Side-chain replacements in a minibinder for nucleoside 2-deoxyribosyltransferase

Target, a nucleoside 2-deoxyribosyltransferase from Pseudonocardiaceae, or possibly one domain of it: MIYGPMYYEAPTPYIPLPGHPPRIFLAGGITGVQRWHDHAVDVIEDADLDVVILNPNREQFPIGDPAAGPEQVAWEQMMLHLPNTLTLMWFPESDPAVTVQPIAMYELGQAHGENRELVVGADPGYPRSADVTMLTRLSDARTGRRTTIHTALDPLLDEAITWLSARQEVHA

Starting binder, 68 residues: QYSPEEARVLLFAQMFRFVIAVESGDPRAAVRAFQDFKEVFERTPDDDYDRKLFDYFREKYREWLRQQ

Predicted complex (target, then binder):
């Protein structure tokens, strides 16, 4: 590859056209969990693929801007629904008194219901990790898919890179 | 007039409609999505970020037109 992946962080939108490279959306816990998105970006960029990375975990959230929250939701929903886009869904461990990562769980339900391209994992320390497993198994039964459910981020990223790499061969 | 949050959501909604229309092979819907974006943008108070959004979307729209 003679150039690295493209990177878009909320709220900067990406508008794909025919022939644009595949996308990966880094779905999963943000608030109240350990930061994982920076590591994921680093791993994907090191793979040197022609890919657009969509990161909802913004470096700075403008406190006091009434448009910022609705803008974030609009950005996330638009990016998640772009064509030729892989949803990487990761549930890091969390304390249920702090968060059960409800937006990530909602987005998992969207991905299942819409039969979107999905790679999924949950840390065993995520309070609802058993629900992720059960709901994914039921979705697979309905759709005929065979989803590997990862328990660590790095194997999940490896599967994502395999998916993205297969799309690179078409461009060549 | 829209509140700032309503305006931003409506601007994103038109970009989203454009992407869907292009994916569906519906050029009339794609044109309408861009026209609707312009209408919302022109009825929103001046804002540097909204202007950057408009410039970006207009460039993608022009690129798409060249492919038609």
């Amino acid at each position: 590859m003679i150039y690295g992946p493209m990177y878009y962080e909320a709220p900067t939108p990406y508008i794909p056209l025919p022939g644009h490279p595949p996308r990966i959306f880094l779905a999963g816990g943000i608030t109240g969990v350990q930061r994982w998105h920076d590591h994921a970006v680093d791993v994907i960029e090191d793979a040197d693929l022609d890919v657009v990375i969509l990161n909802p975990n913004r470096e700075q959230f403008p406190i006091g801007d009434p448009a910022a929250g609705p803008e974030q939701v609009a950005w996330e929903q638009m990016m998640l629904h772009l064509p030729n886009t892989l949803t990487l869904m990761w549930f890091p461990e969390s304390d249920p008194a702090v968060t059960v990562q409800p937006i990530a769980m909602y987005e998992l339900g969207q991905a299942h219901g819409e039969n979107r391209e999905l790679v999924v994992g949950a840390d065993p320390g995520y309070p609802r990790s058993a629900d992720v497993t059960m709901l994914t198994r039921l979705s697979d039964a309905r759709t005929g898919r065979r989803t590997t459910i990862h328990t660590a981020l790095d194997p999940l990223l490896d599967e994502a890179i395999t998916w993205l790499s297969a799309r690179q061969e078409v461009h060549a | 007039q829209y509140s700032p949050e309503e305006a931003r959501v409506l601007l994103f909604a038109q970009m989203f409609r454009f992407v869907i229309a292009v994916e569906s092979g519906d050029p009339r819907a794609a044109v309408r999505a861009f026209q609707d974006f312009k209408e919302v943008f022109e009825r929103t108070p001046d804002d540097d970020y909204d202007r950057k959004l408009f410039d970006y979307f207009r460039e993608k729209y022009r690129e798409w037109l060249r492919q038609q």

The site on the target combines a proline-rich loop, Pro11 to Pro18, with a helical stretch from Ala67 to His81 and the neighboring Leu82 and Pro83. It is largely nonpolar, with an acidic residue at Glu71. The binder meets it with helices 1 and 3.

All complexes here are computer models, so every binding outcome is a prediction, not a measurement. Each design is built from and compared with the best so far, called the reference.

Design 1. What does F12Y do in binder helix 1? Result: the replacement is computed to be unfavorable. Phe12 lies against target Pro13, Glu71, Ala74, Trp75 and Met78. Tyrosine adds a hydrogen bond to the target's Pro11 backbone but loses Met78, a trade that apparently does not pay here. The starting binder remains the reference.

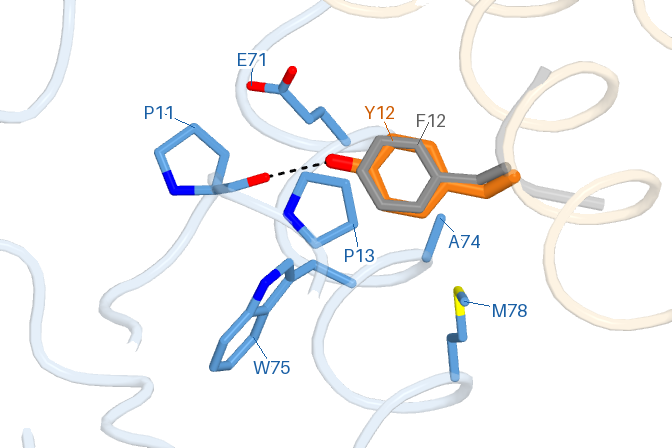
F12Y near target Pro11, Pro13 and Met78, with the old side chain gray, the new one orange and target residues blue. Dashes in these pictures mark polar contacts in a single prediction; the description keeps to bonds found in a majority of the models.

Design 2. How does Y49R, in helix 3, fare? Result: it is computed to be favorable and becomes the reference. Tyr49 touches target Pro11 and Glu71 and hydrogen-bonds to the Pro11 backbone. Arginine instead forms a salt bridge with target Asp65, while binder Tyr56 loses its hydrogen bond to the target's Ile15 backbone. A positive charge probably suits this acidic edge of the site.

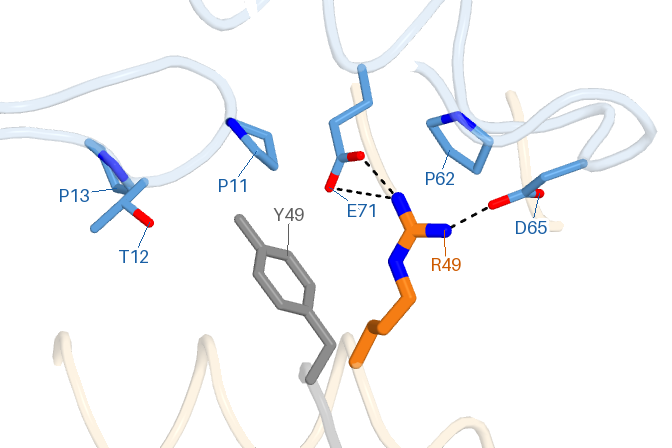
Y49R with target Pro11, Asp65 and Glu71.

Design 3. What does F12Y do with Arg49 present? Result: the computed effect is neutral, and Phe12 stays. Tyrosine again exchanges target Met78 for a hydrogen bond to Pro11, but now also bonds to Glu71, which may offset the loss. Binder Arg49 moves from target Asp65 to the Pro11 backbone.

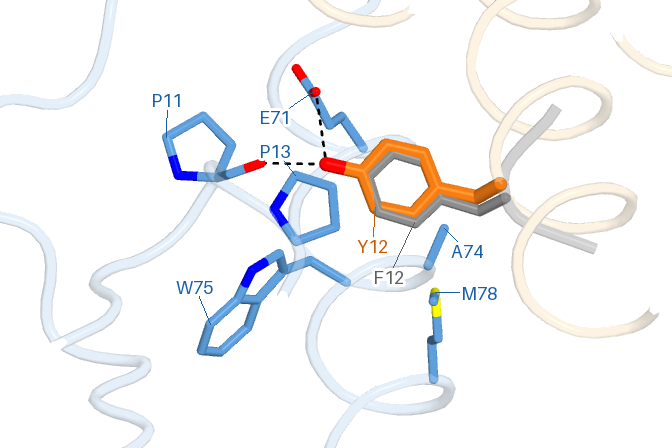
F12Y with target Pro11, Glu71 and Met78.

Design 4. What follows from pairing E5Y and M15L in helix 1? Result: the pair is computed to be unfavorable and is dropped. Glu5 touches target Pro66 and Pro70, whereas tyrosine reaches only Pro70. Leucine retains Met15's contacts with target Pro13, Ile15 and Met78. Binder Val9 and Val19 lose target Pro70 and Pro83, respectively. Thinner packing may explain the outcome, but neither replacement can be singled out.

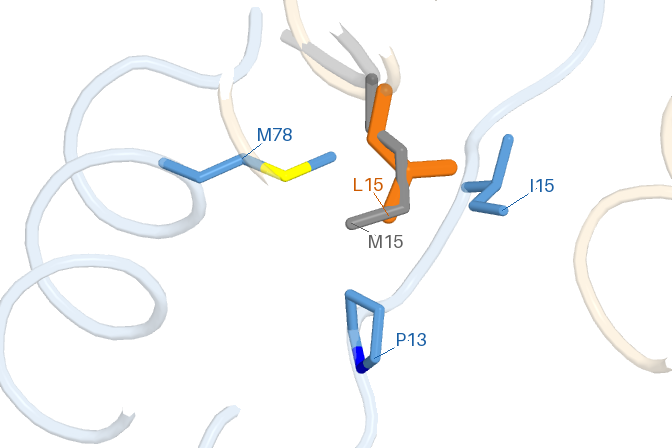
M15L with target Pro13, Ile15 and Met78.

Design 5. How do F16L and F18T act together in helix 1? Result: this design is computed to be strongly unfavorable, so the reference stands. Phe16 rests on target Met78 and His81, and Phe18 on target Ile15. With both rings removed, the binder cannot be placed reliably, leaving no new contacts to interpret and no way to divide the blame.

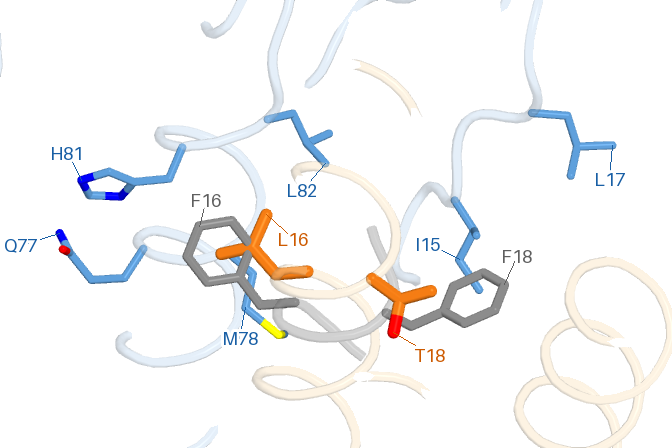
F16L and F18T with target Ile15, Leu17, Met78 and His81.

Design 6. What is the effect of V19S in helix 1? Result: serine is computed to be very unfavorable and is not kept. Val19 nestles among target Ile15, Pro16, Leu82 and Pro83; the small, polar serine only grazes this patch, probably leaving it poorly covered. Elsewhere, Arg49 loses its salt bridge, Tyr56 loses its packing on target Ile15, and binder Asp50 approaches the like-charged target Glu71.

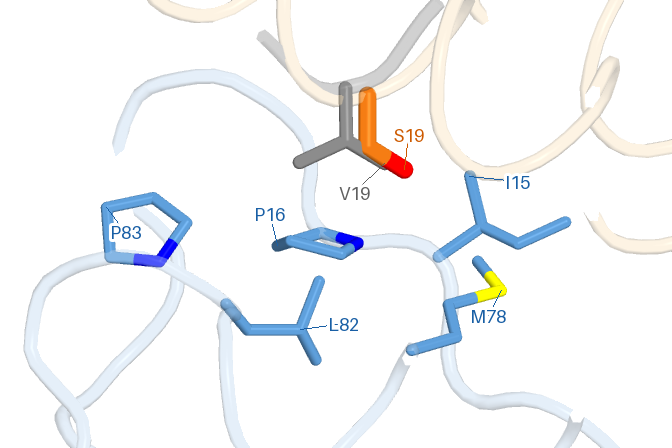
V19S with target Ile15, Pro16, Leu82 and Pro83.

Design 7. What about Q67L, at the end of helix 3? Result: predicted binding is essentially unchanged, and Gln67 stays. Glutamine brushes target Leu17 and Pro18, while leucine settles against Leu17. This nonpolar contact may be too peripheral to matter.

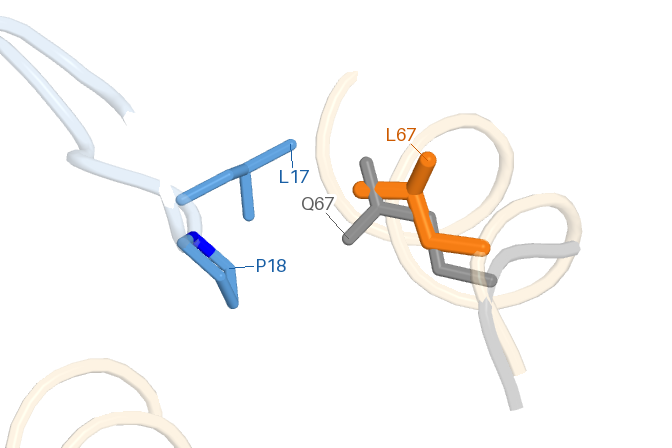
Q67L with target Leu17 and Pro18.

Design 8. How does the binder respond to F12A? Result: the change is computed to be highly unfavorable and is discarded. Where the ring spans the target's Pro13 and helix, alanine's methyl group scarcely reaches Ala74 and Met78. Binder Trp64 also loses target Leu17. A gap at the center of the interface is the likely cost.

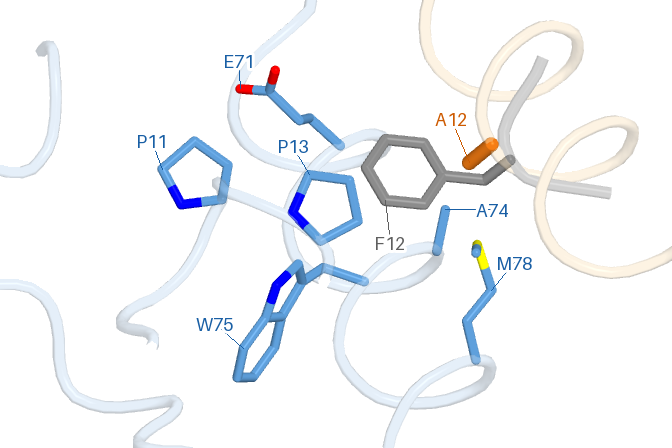
F12A with target Pro13, Ala74, Trp75 and Met78.

Design 9. What does L53M do in helix 3? Result: it is computed to be neutral, so Leu53 remains. Leucine sits against target Pro13, which the flexible methionine only skims. Binder Tyr56 gains contact with target Tyr14 and shifts its backbone hydrogen bond from Pro13 to Ile15, perhaps compensating.

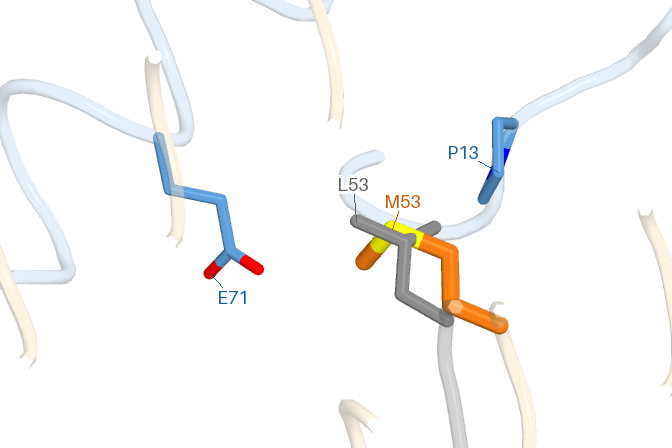
L53M with target Pro13 and Glu71.

Design 10. How does F18L fare? Result: the replacement is computed to be strongly unfavorable, and Phe18 is retained. The ring covers target Ile15; with leucine, no dependable binding arrangement emerges. Nonpolar character alone seems insufficient, and losing this ring could also account for design 5. The contacts do not reveal why the effect is so large.

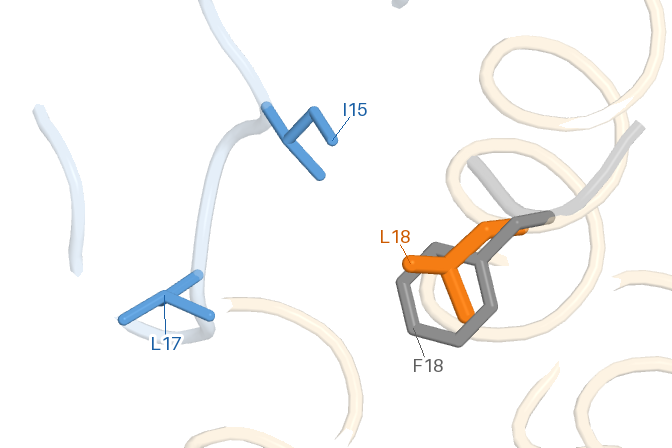
F18L with target Ile15 and Leu17.

Design 11. What happens with V19I and R49Q together? Result: the combination is computed to be very unfavorable and is set aside. Isoleucine keeps valine's contacts with target Ile15, Pro16 and Leu82 but loses Pro83. Uncharged glutamine gives up the salt bridge to target Asp65 and makes only glancing contact with Pro11 and Glu71. Either replacement, or both, could be responsible.

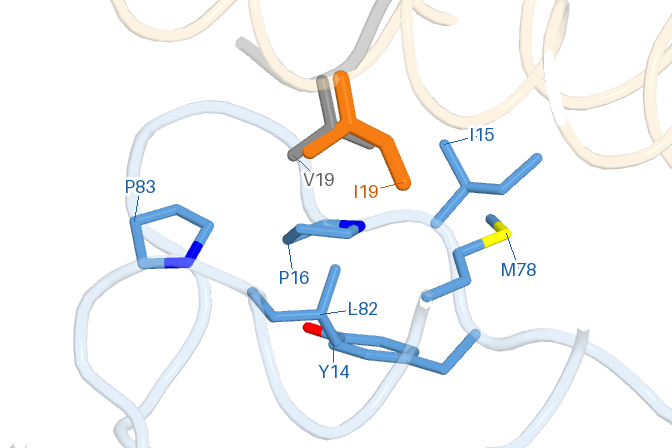
V19I with target Ile15, Pro16, Leu82 and Pro83.

Design 12. What is the outcome of M15W? Result: tryptophan is computed to be highly unfavorable, leaving the reference as it is. Met15 fits among target Pro13, Ile15 and Met78, while the new design has no trustworthy docked position. The broad, rigid ring may be too large for that space.

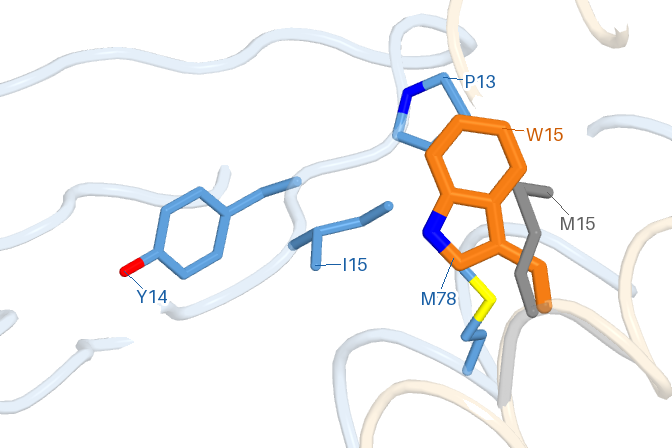
M15W with target Pro13, Ile15 and Met78.

Design 13. How does E23D, in helix 1, compare? Result: computed to be favorable, it joins Arg49 in the reference. Glutamate and the shorter aspartate carry the same charge, and both lie against target Pro83. The contacts do not explain the gain.

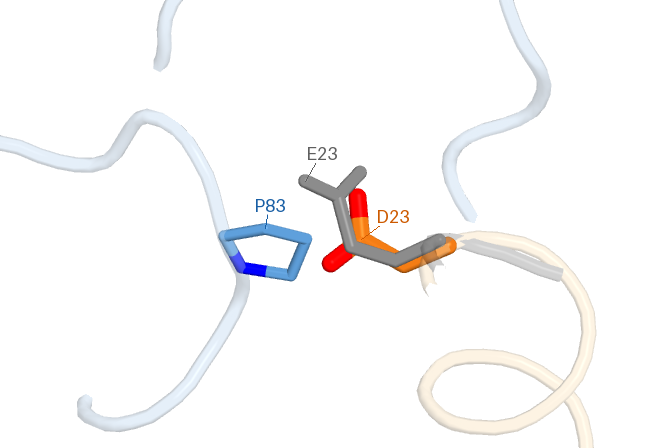
E23D with target Pro83.

Design 14. What does F12L do? Result: leucine is computed to be unfavorable, and Phe12 stays. It holds target Pro13 and Ala74 but loses Glu71, Trp75 and Met78, and binder Tyr56 slips off Pro13. The gains elsewhere, binder Glu5 on target Ala67, Arg8 paired with Asp65 and Tyr56 bonded to the Ile15 backbone, apparently cannot replace the ring's coverage.

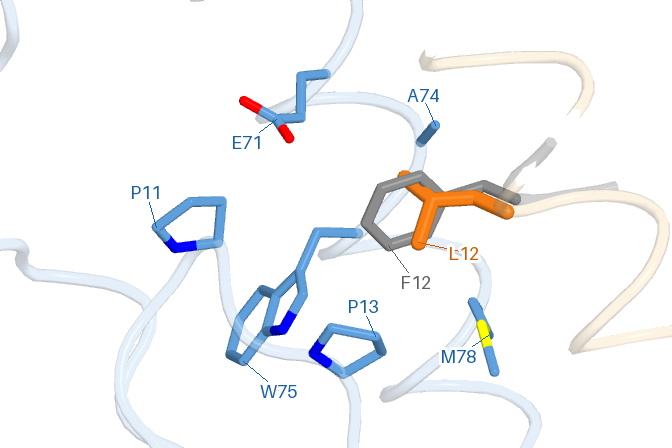
F12L with target Pro13, Glu71, Ala74, Trp75 and Met78.

Design 15. What comes of combining E5A and F16L? Result: the pair is computed to be favorable, and both enter the reference. Alanine keeps target Pro70 and exchanges Pro66 for Ala67, while leucine preserves Phe16's contacts with target Met78 and His81. Binder Tyr56 gains a hydrogen bond to the target's Ile15 backbone, though Arg8 loses target Ala67 and Trp64 loses Leu17. Removing a negative charge near acidic target residues may help, but neither replacement is tested alone. Leu16 is at least tolerated, which further implicates F18T in design 5.

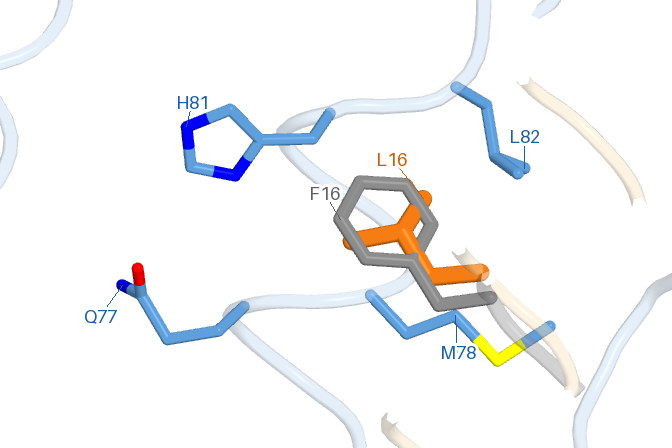
F16L with target Met78 and His81.

Design 16. How does R8I, in helix 1, fare? Result: the computed effect is negligible, and Arg8 stays. Isoleucine surrenders the salt bridge to target Glu71 but lies against both Pro70 and Glu71. Binder Phe12 loses Glu71, and Arg49 trades its hydrogen bond to target Pro11 for a salt bridge with Asp65. These changes seem to balance.

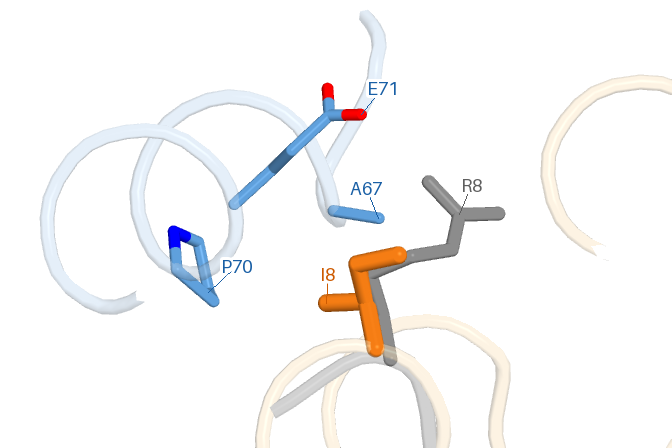
R8I with target Ala67, Pro70 and Glu71.

The best design overall is design 15, carrying E5A, F16L, E23D and Y49R. Its modeled interface is confident, and its predicted binding is far better than the starting binder's.

Final binder: QYSPAEARVLLFAQMLRFVIAVDSGDPRAAVRAFQDFKEVFERTPDDDRDRKLFDYFREKYREWLRQQ

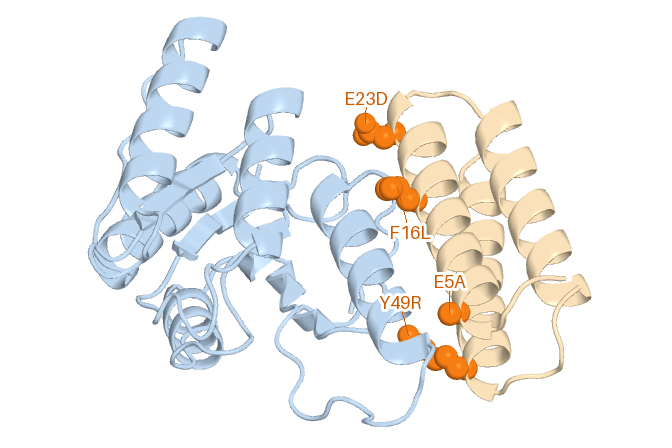
The final complex, with the target pale blue, the binder pale orange and side chains that differ from the start as orange spheres.

What does this target want? The predictions favor a closely fitted nonpolar face on binder helix 1: Phe12 spanning target Pro13 and the helix around Trp75, Met15 between Ile15 and Met78, Phe18 over Ile15 and Leu17, and Val19 beside Pro16 and Leu82. In helix 3, Tyr56 lies along the target loop, and they favor arginine at 49, whose partner varies between target Asp65 and, in the final model, Glu71 and the Pro11 backbone. They also favor aspartate at binder position 23 and, as a pair, alanine at 5 with leucine at 16. Positions 8, 53 and 67 tolerate the nonpolar alternatives tried.

The predictions argue against smaller side chains at binder positions 12 and 18, tryptophan at 15 and serine at 19. Tyrosine at 12 adds hydrogen bonds but at best matches phenylalanine.